The binder covers a surface made mostly of loops, with some strand and helix, on a toxin from a bacterium of the Terrabacteria group. The sequence may represent one domain of that toxin. All structures and binding outcomes here are computed, and none comes from an assay.

Target sequence: MSKSISGHFSGTNGYRSQLIQELKDNNIKFSEKDIQFITKDKTGQIVWLETGNSIAGLKHILDGNGMTKGHANDFQRAFGISRSEVPTYIEKIISNGSIVNNQLKPIGKRMGYERTYYYNGDYFVVTGIGTNGYIVSAYPKRIRK

The starting design is a 93-residue minibinder: MTKEEKFIERMRKYAEELAEAYVEMKDKGEEFTLEDLLEDRGERVGRINLGEDDQFDEDEELEPLSPEQEEKAEKRKKLFQKFLLDAIDKLEQ

In silico complex, binder last:
């Protein structure tokens, strides 16, 4: 879904291409063929999710690695979505959700954001996003009462 | 293979995966400090409770350990750190 959802994002090839071109214009490194989605959140930052690897990106979010737990089942439990729906669902939440926390933190040698989104229901989605907009991680977190 | 030997092999493979991912992310300009991988991931790997839970949740807050548990976890942590450093060295040769 495009950035403009309550069900709708600007999901045209034009919008995606426009955001990708903006990354290129700012000399941001990325793997275009691996982009699952690219969008803007309500801070105005361009953020994107790549297939990634065992420590960052979609593979990390879904499966973790040999020693860490992935979050595919967490998304199913929290939102009733399948593994294949997780990227689209994250895109929807990022594009349309309110930001309830946005904390700049050290991530290794670089600064990044722990950014928490709320869209509906009983769960936040907590993300780790590099200052360049690369989505490192995402998981649902039950809202405390 | 014994349970311990299987765990050590899993730990080695995990260290190799982390090394590959670390180098890849460095190449993309996403830098994770090696210290964070050695310390945080090493501590979490050391805590895996064989026979009850084979994986850790990297987002989970860590609880205090008993002295006996701490000693066991520290031995595992040091072995993991060795595997990780060796794997990174091989990739960067």

The binder's first helix runs from target M67, which F7, R10, M11 and Y14 contact, to target I55, beside A21 and M25. The following loop meets target R110, and a later loop lies along target M67, T68 and K69. Substitutions always refer to the binder, and each is made on the best design so far.

The first design combines A21L and E58S, and predicted affinity falls. No reliable binding pose emerges. In the starting helix, A21 fits against target N53 and I55, while E58, in the later loop, hydrogen-bonds to target H60. Leucine may crowd its site, or serine may be too short.

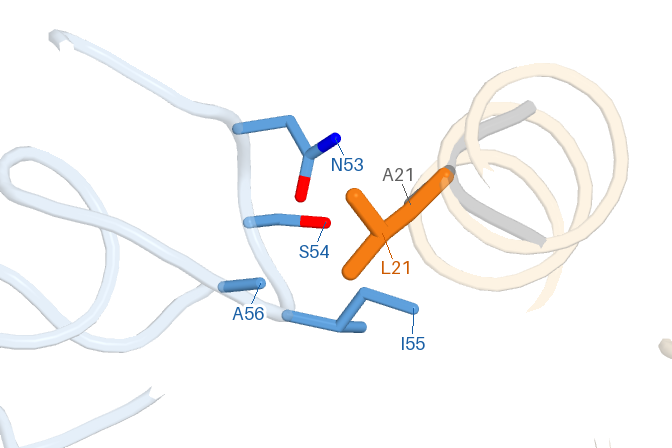
A21L overlaid on the earlier pose near target N53 and I55, with the old side chain gray, the new one orange and target residues blue. Only one of the repeated predictions is pictured each time, with dashes for its possible hydrogen bonds; a bond that most other predictions lack is treated as absent in the text.

With Y22V and M25Y in the first helix, predicted affinity is lower, and the model cannot place the binder with confidence. Y22 only grazes target I55, but M25 nestles against target I55, A56 and Y134, where a rigid ring may fit less well than flexible methionine.

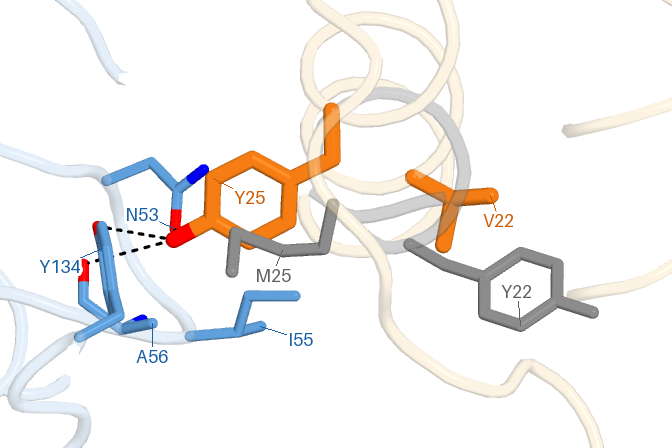
M25Y and Y22V near target N53, I55, A56 and Y134.

The pair F7Y and F56D is computed to be unfavorable and leaves the pose uncertain. Both phenylalanines contact target M67, and F56 also forms backbone hydrogen bonds with target M67 and K69. More polar side chains probably suit the greasy methionine less well.

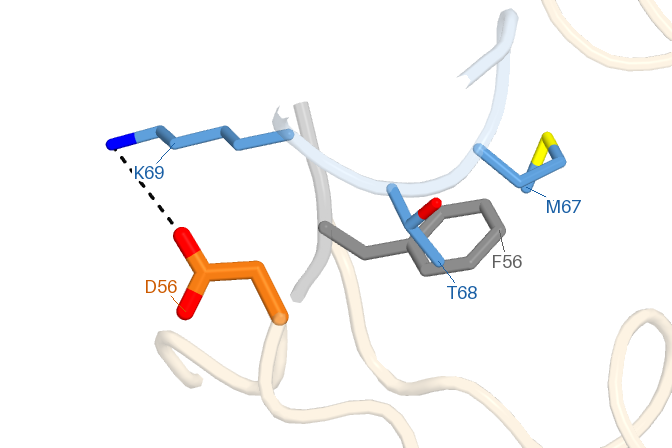
F56D beside target M67, T68 and K69.

E17D and K28Y, both in the first helix, raise predicted affinity. Position 17 trades contact with target N65 for a backbone hydrogen bond to target S54. K28 had a salt bridge to target E50, whereas Y28 hydrogen-bonds to E50, S31 and N132 and lies against K29, F30 and Y134. The ring's broader contact may help. This becomes the best design so far.

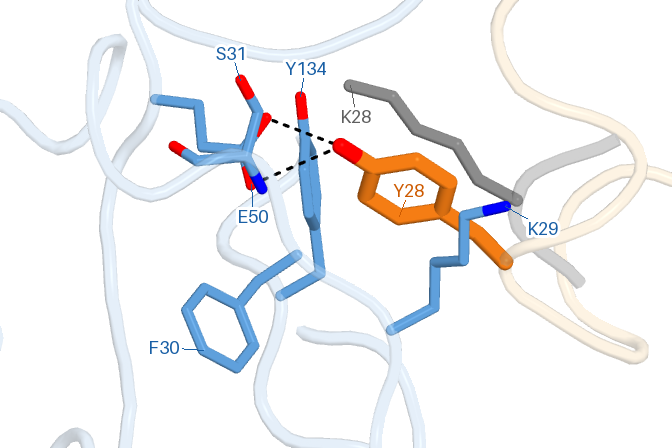
K28Y among target K29, F30, S31, E50 and Y134.

For E30Q, in the loop after that helix, the predicted effect is positive, and the substitution is kept. It removes a charge while preserving size. Both residues only brush target R110 in these models, so the contacts do not explain the gain.

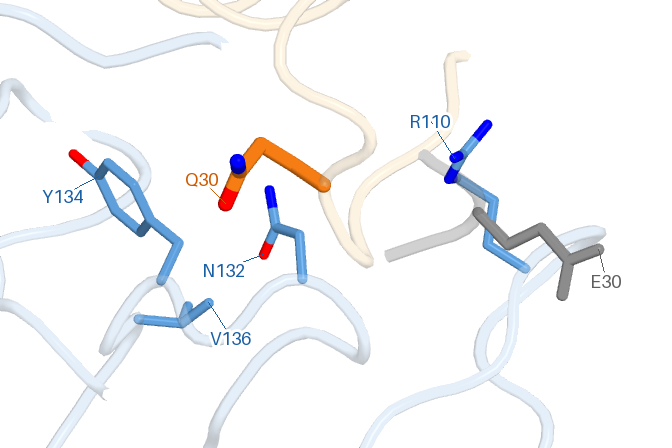
E30Q near target R110, N132 and Y134, with the old binder overlaid on the new pose.

Combining D27I with the reversal Q30E makes predicted affinity fall sharply. Position 27, in the first helix, scarcely reaches target K29 either way. E30 gains a salt bridge to target R110, but binder Q55 loses its hold on target T68. An added ion pair evidently does not guarantee a better design.

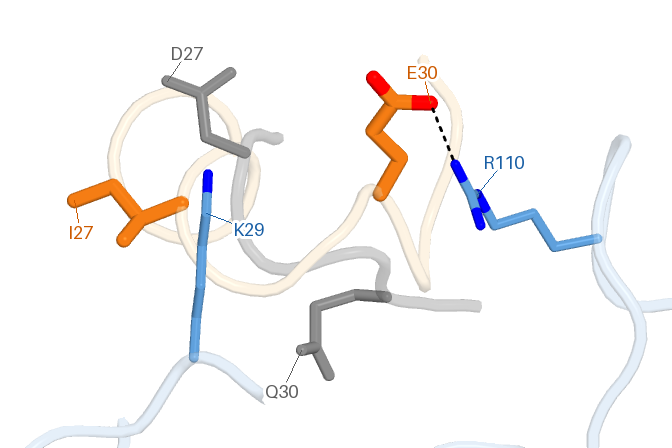
Q30E and D27I near target R110 and K29, with the old binder overlaid on the new pose.

A design with E31D and I48V is less likely to bind, by the model. Both side chains shorten: loop residue 31 draws back from target G130, and residue 48, in the second helix, from target M67. Looser packing is a plausible cause.

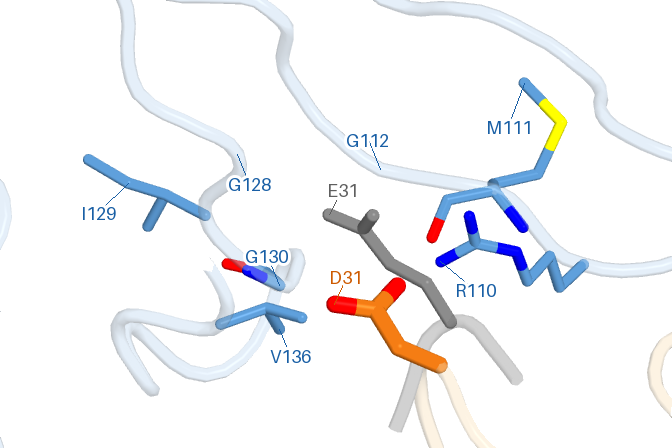
E31D near target R110, M111, G112 and G130.

With F7V, Q55M and E58R, predicted affinity is much lower. V7 no longer reaches target M67. In the later loop, M55 cannot make glutamine's hydrogen bonds to the backbone of target N65 and T68, and R58 loses the bond to target H60. Any of these losses could contribute.

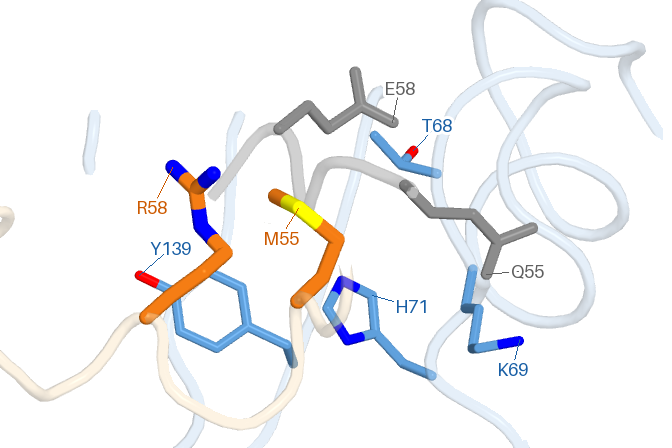
Q55M and E58R near target T68, K69, H71 and Y139, with the old binder overlaid on the new pose.

Q30I together with I48W is computed to be strongly unfavorable. I30 moves onto target Y134, and W48 retains isoleucine's contact with target M67. However, binder R10 loses M67 and binder Y28 loses its hydrogen bond to target E50, suggesting that the new side chains disturb the surrounding fit.

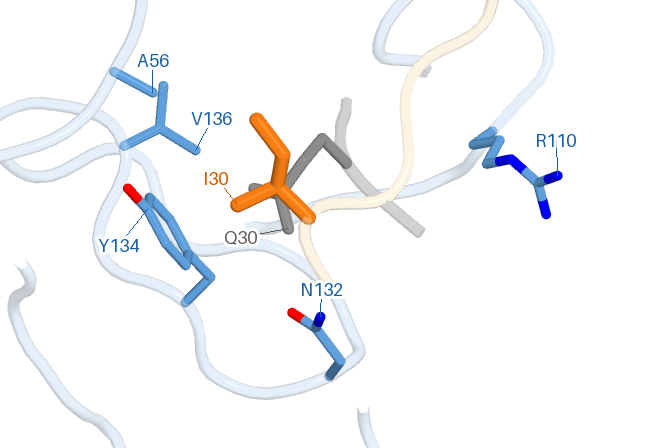
Q30I near target R110, N132 and Y134.

The single reversal Y28K lowers predicted affinity. Lysine pairs with target E50 and hydrogen-bonds to S31, but gives up the ring's contacts with target K29, F30 and Y134. In this background, the wider contact appears to be worth more than the salt bridge.

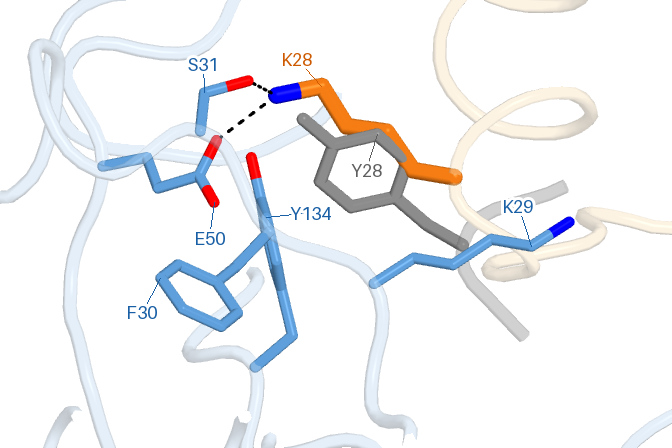
Y28K among target K29, F30, S31, E50 and Y134.

When Y28K comes with T33R and R41K, predicted affinity rises. K28 now pairs with target D34, binder A21 gains a backbone hydrogen bond to target N53, and binder M25 settles onto target G52 and A56. Loop residue 33 loosens its packing against target K109 and R110, and helix residue 41 loses its faint contact with target I55 and H60. Since Y28K alone is computed to be unfavorable, its companions seem to make the difference, perhaps by reseating the first helix. All three are carried forward.

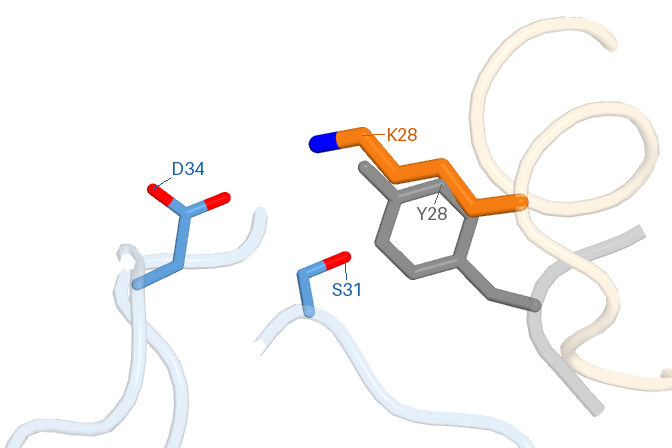
Y28K near target S31 and D34, with the old binder overlaid on the new pose.

For K28N, the predicted effect is strongly negative. Short, neutral asparagine cannot keep the salt bridge to target D34, and the recently gained contacts of binder A21 and M25 disappear. Lysine may therefore anchor this end of the helix.

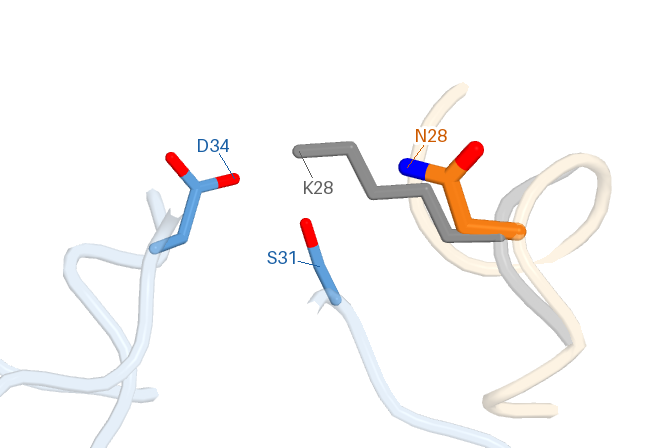
K28N near target S31 and D34.

A21L with D36Y makes the binder far less likely to bind, by the model, and no dependable pose is found. A21 sits close to target N53 and I55, and D36, in the second helix, rests on target K109. Either larger residue could clash. Both designs containing L21 lose their pose, though neither tests it alone.

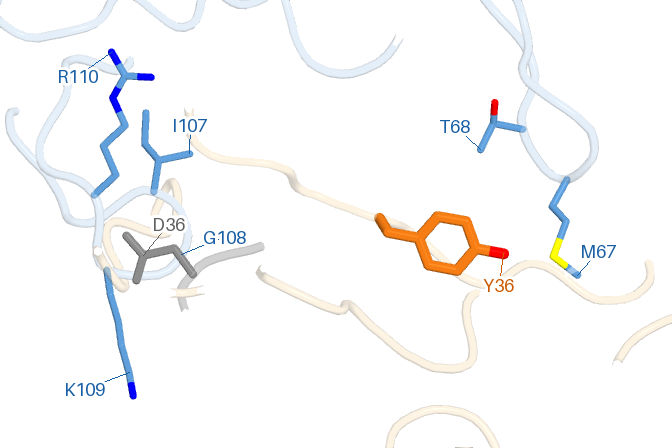
D36Y near target G108, K109 and R110, overlaid on the earlier pose.

Predicted affinity falls with R10K, F56L and D57E. K10 loses arginine's contacts with target G66 and M67. L56 keeps its backbone hydrogen bonds but not the ring's packing on target M67 and T68. E57, still near the like-charged target D74, gains a salt bridge to target K69, which apparently cannot compensate.

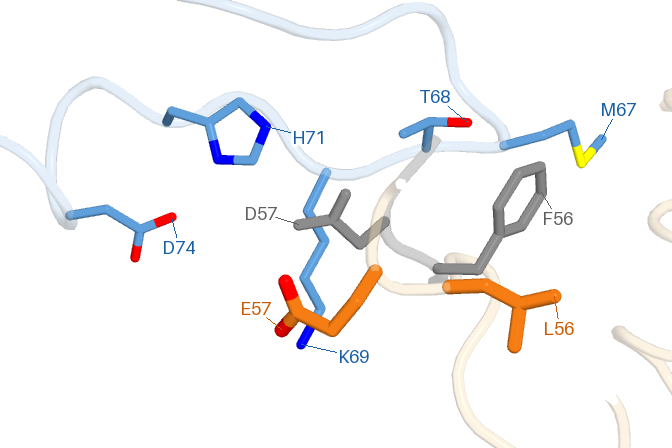
F56L and D57E near target M67, T68, K69 and D74.

With E58D and E61N in the later loop, predicted affinity is higher, and both are retained. D58 stays against target H60 and T68 without glutamate's hydrogen bond, and N61 lightly touches target K105 and E114, where E61 had no lasting contact. Binder D59 gains a hydrogen bond to target S137, so the shorter residues may let the loop seat better.

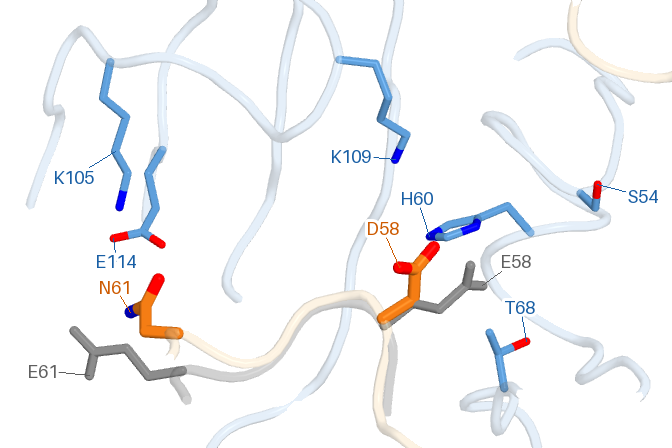
E58D and E61N near target H60, T68, K105 and E114.

Combining K28Y with the reversals D58E and N61E is computed to be strongly unfavorable. Y28 recovers its broad contacts around target F30, and E58 its hydrogen bond to target H60, while E61 leaves the target. The salt bridge to target D34 goes, as does binder A21's bond to target N53. Tyrosine's value seems to depend on its background, although the loop reversals may account for part of the loss.

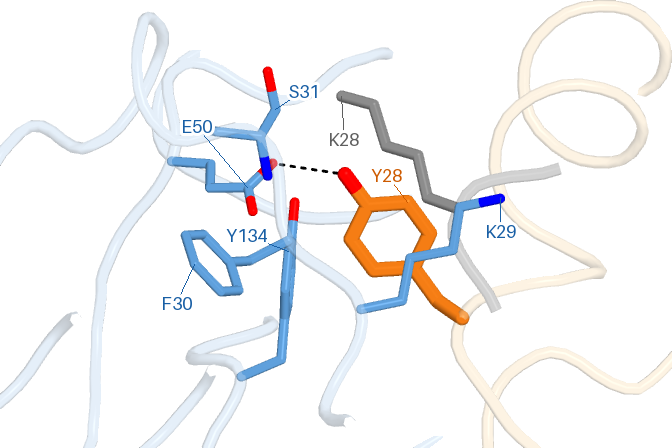
K28Y among target K29, F30, S31, E50 and Y134, with the old binder overlaid on the new pose.

F56E alone makes predicted affinity fall steeply. Glutamate loses both the packing on target M67 and the backbone hydrogen bonds to M67 and K69, and the pose shifts. Together with the aspartate and leucine variants, this suggests that the site prefers a large hydrophobic ring.

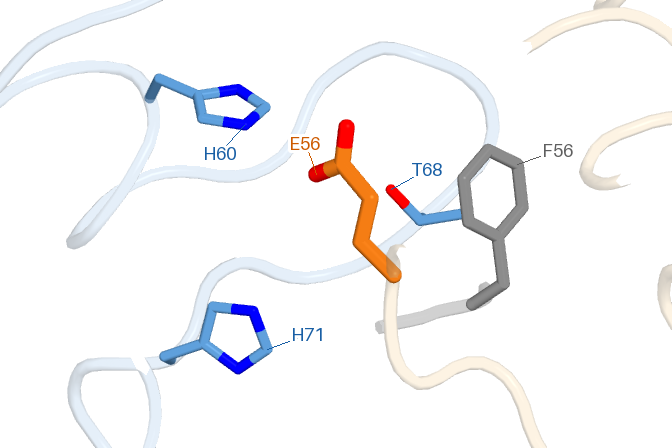
F56E near target H60, T68 and H71, with the old binder overlaid on the new pose.

With Q30L, predicted affinity is far lower and the pose becomes uncertain. In the best design so far, Q30 hydrogen-bonds to target R110, N132 and the backbone of K29 while resting on Y134. Leucine's side chain cannot make such bonds. Given the glutamate and isoleucine variants, a neutral polar group appears to suit this site best.

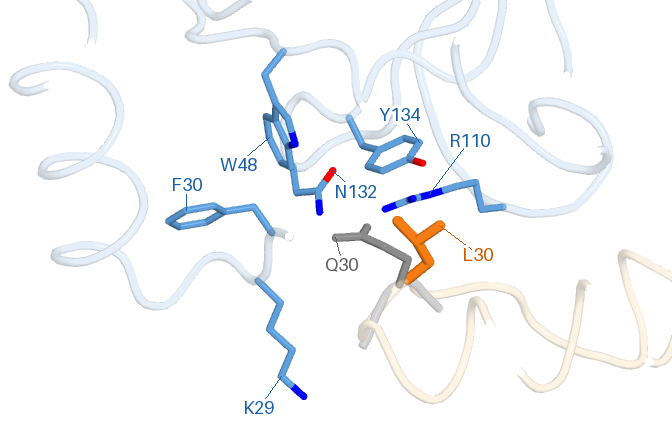
Q30L near target K29, R110, N132 and Y134, overlaid on the earlier pose.

The best design overall carries E17D, E30Q, T33R, R41K, E58D and E61N. Its interface is confidently modelled, and its predicted affinity is much higher than that of the starting design.

Final sequence: MTKEEKFIERMRKYAEDLAEAYVEMKDKGQEFRLEDLLEDKGERVGRINLGEDDQFDDDENLEPLSPEQEEKAEKRKKLFQKFLLDAIDKLEQ

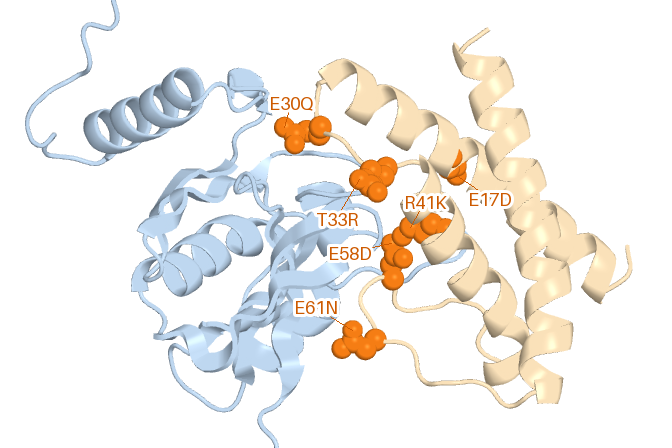
The final complex, with the target pale blue, the binder pale orange and side chains that differ from the start as orange spheres.

For this target, the predictions favor enclosing M67 with binder F7, R10, M11, Y14, I48 and especially the aromatic F56, with Q55 hydrogen-bonding to the neighboring target backbone. Near target N53, I55 and A56, they favor a small residue at binder position 21 and a flexible hydrophobic one at 25. Position 28 does best in the final setting as a lysine reaching target D34, and position 30 as a glutamine among target K29, R110 and N132. The shorter D58 and N61 are favored as a pair, with D59 bonding to target H60, H71 and S137. The predictions weigh against acids at 56, hydrophobic residues at 30, a short neutral residue at 28 and, less certainly, added bulk at 21 or shortened side chains around target M67.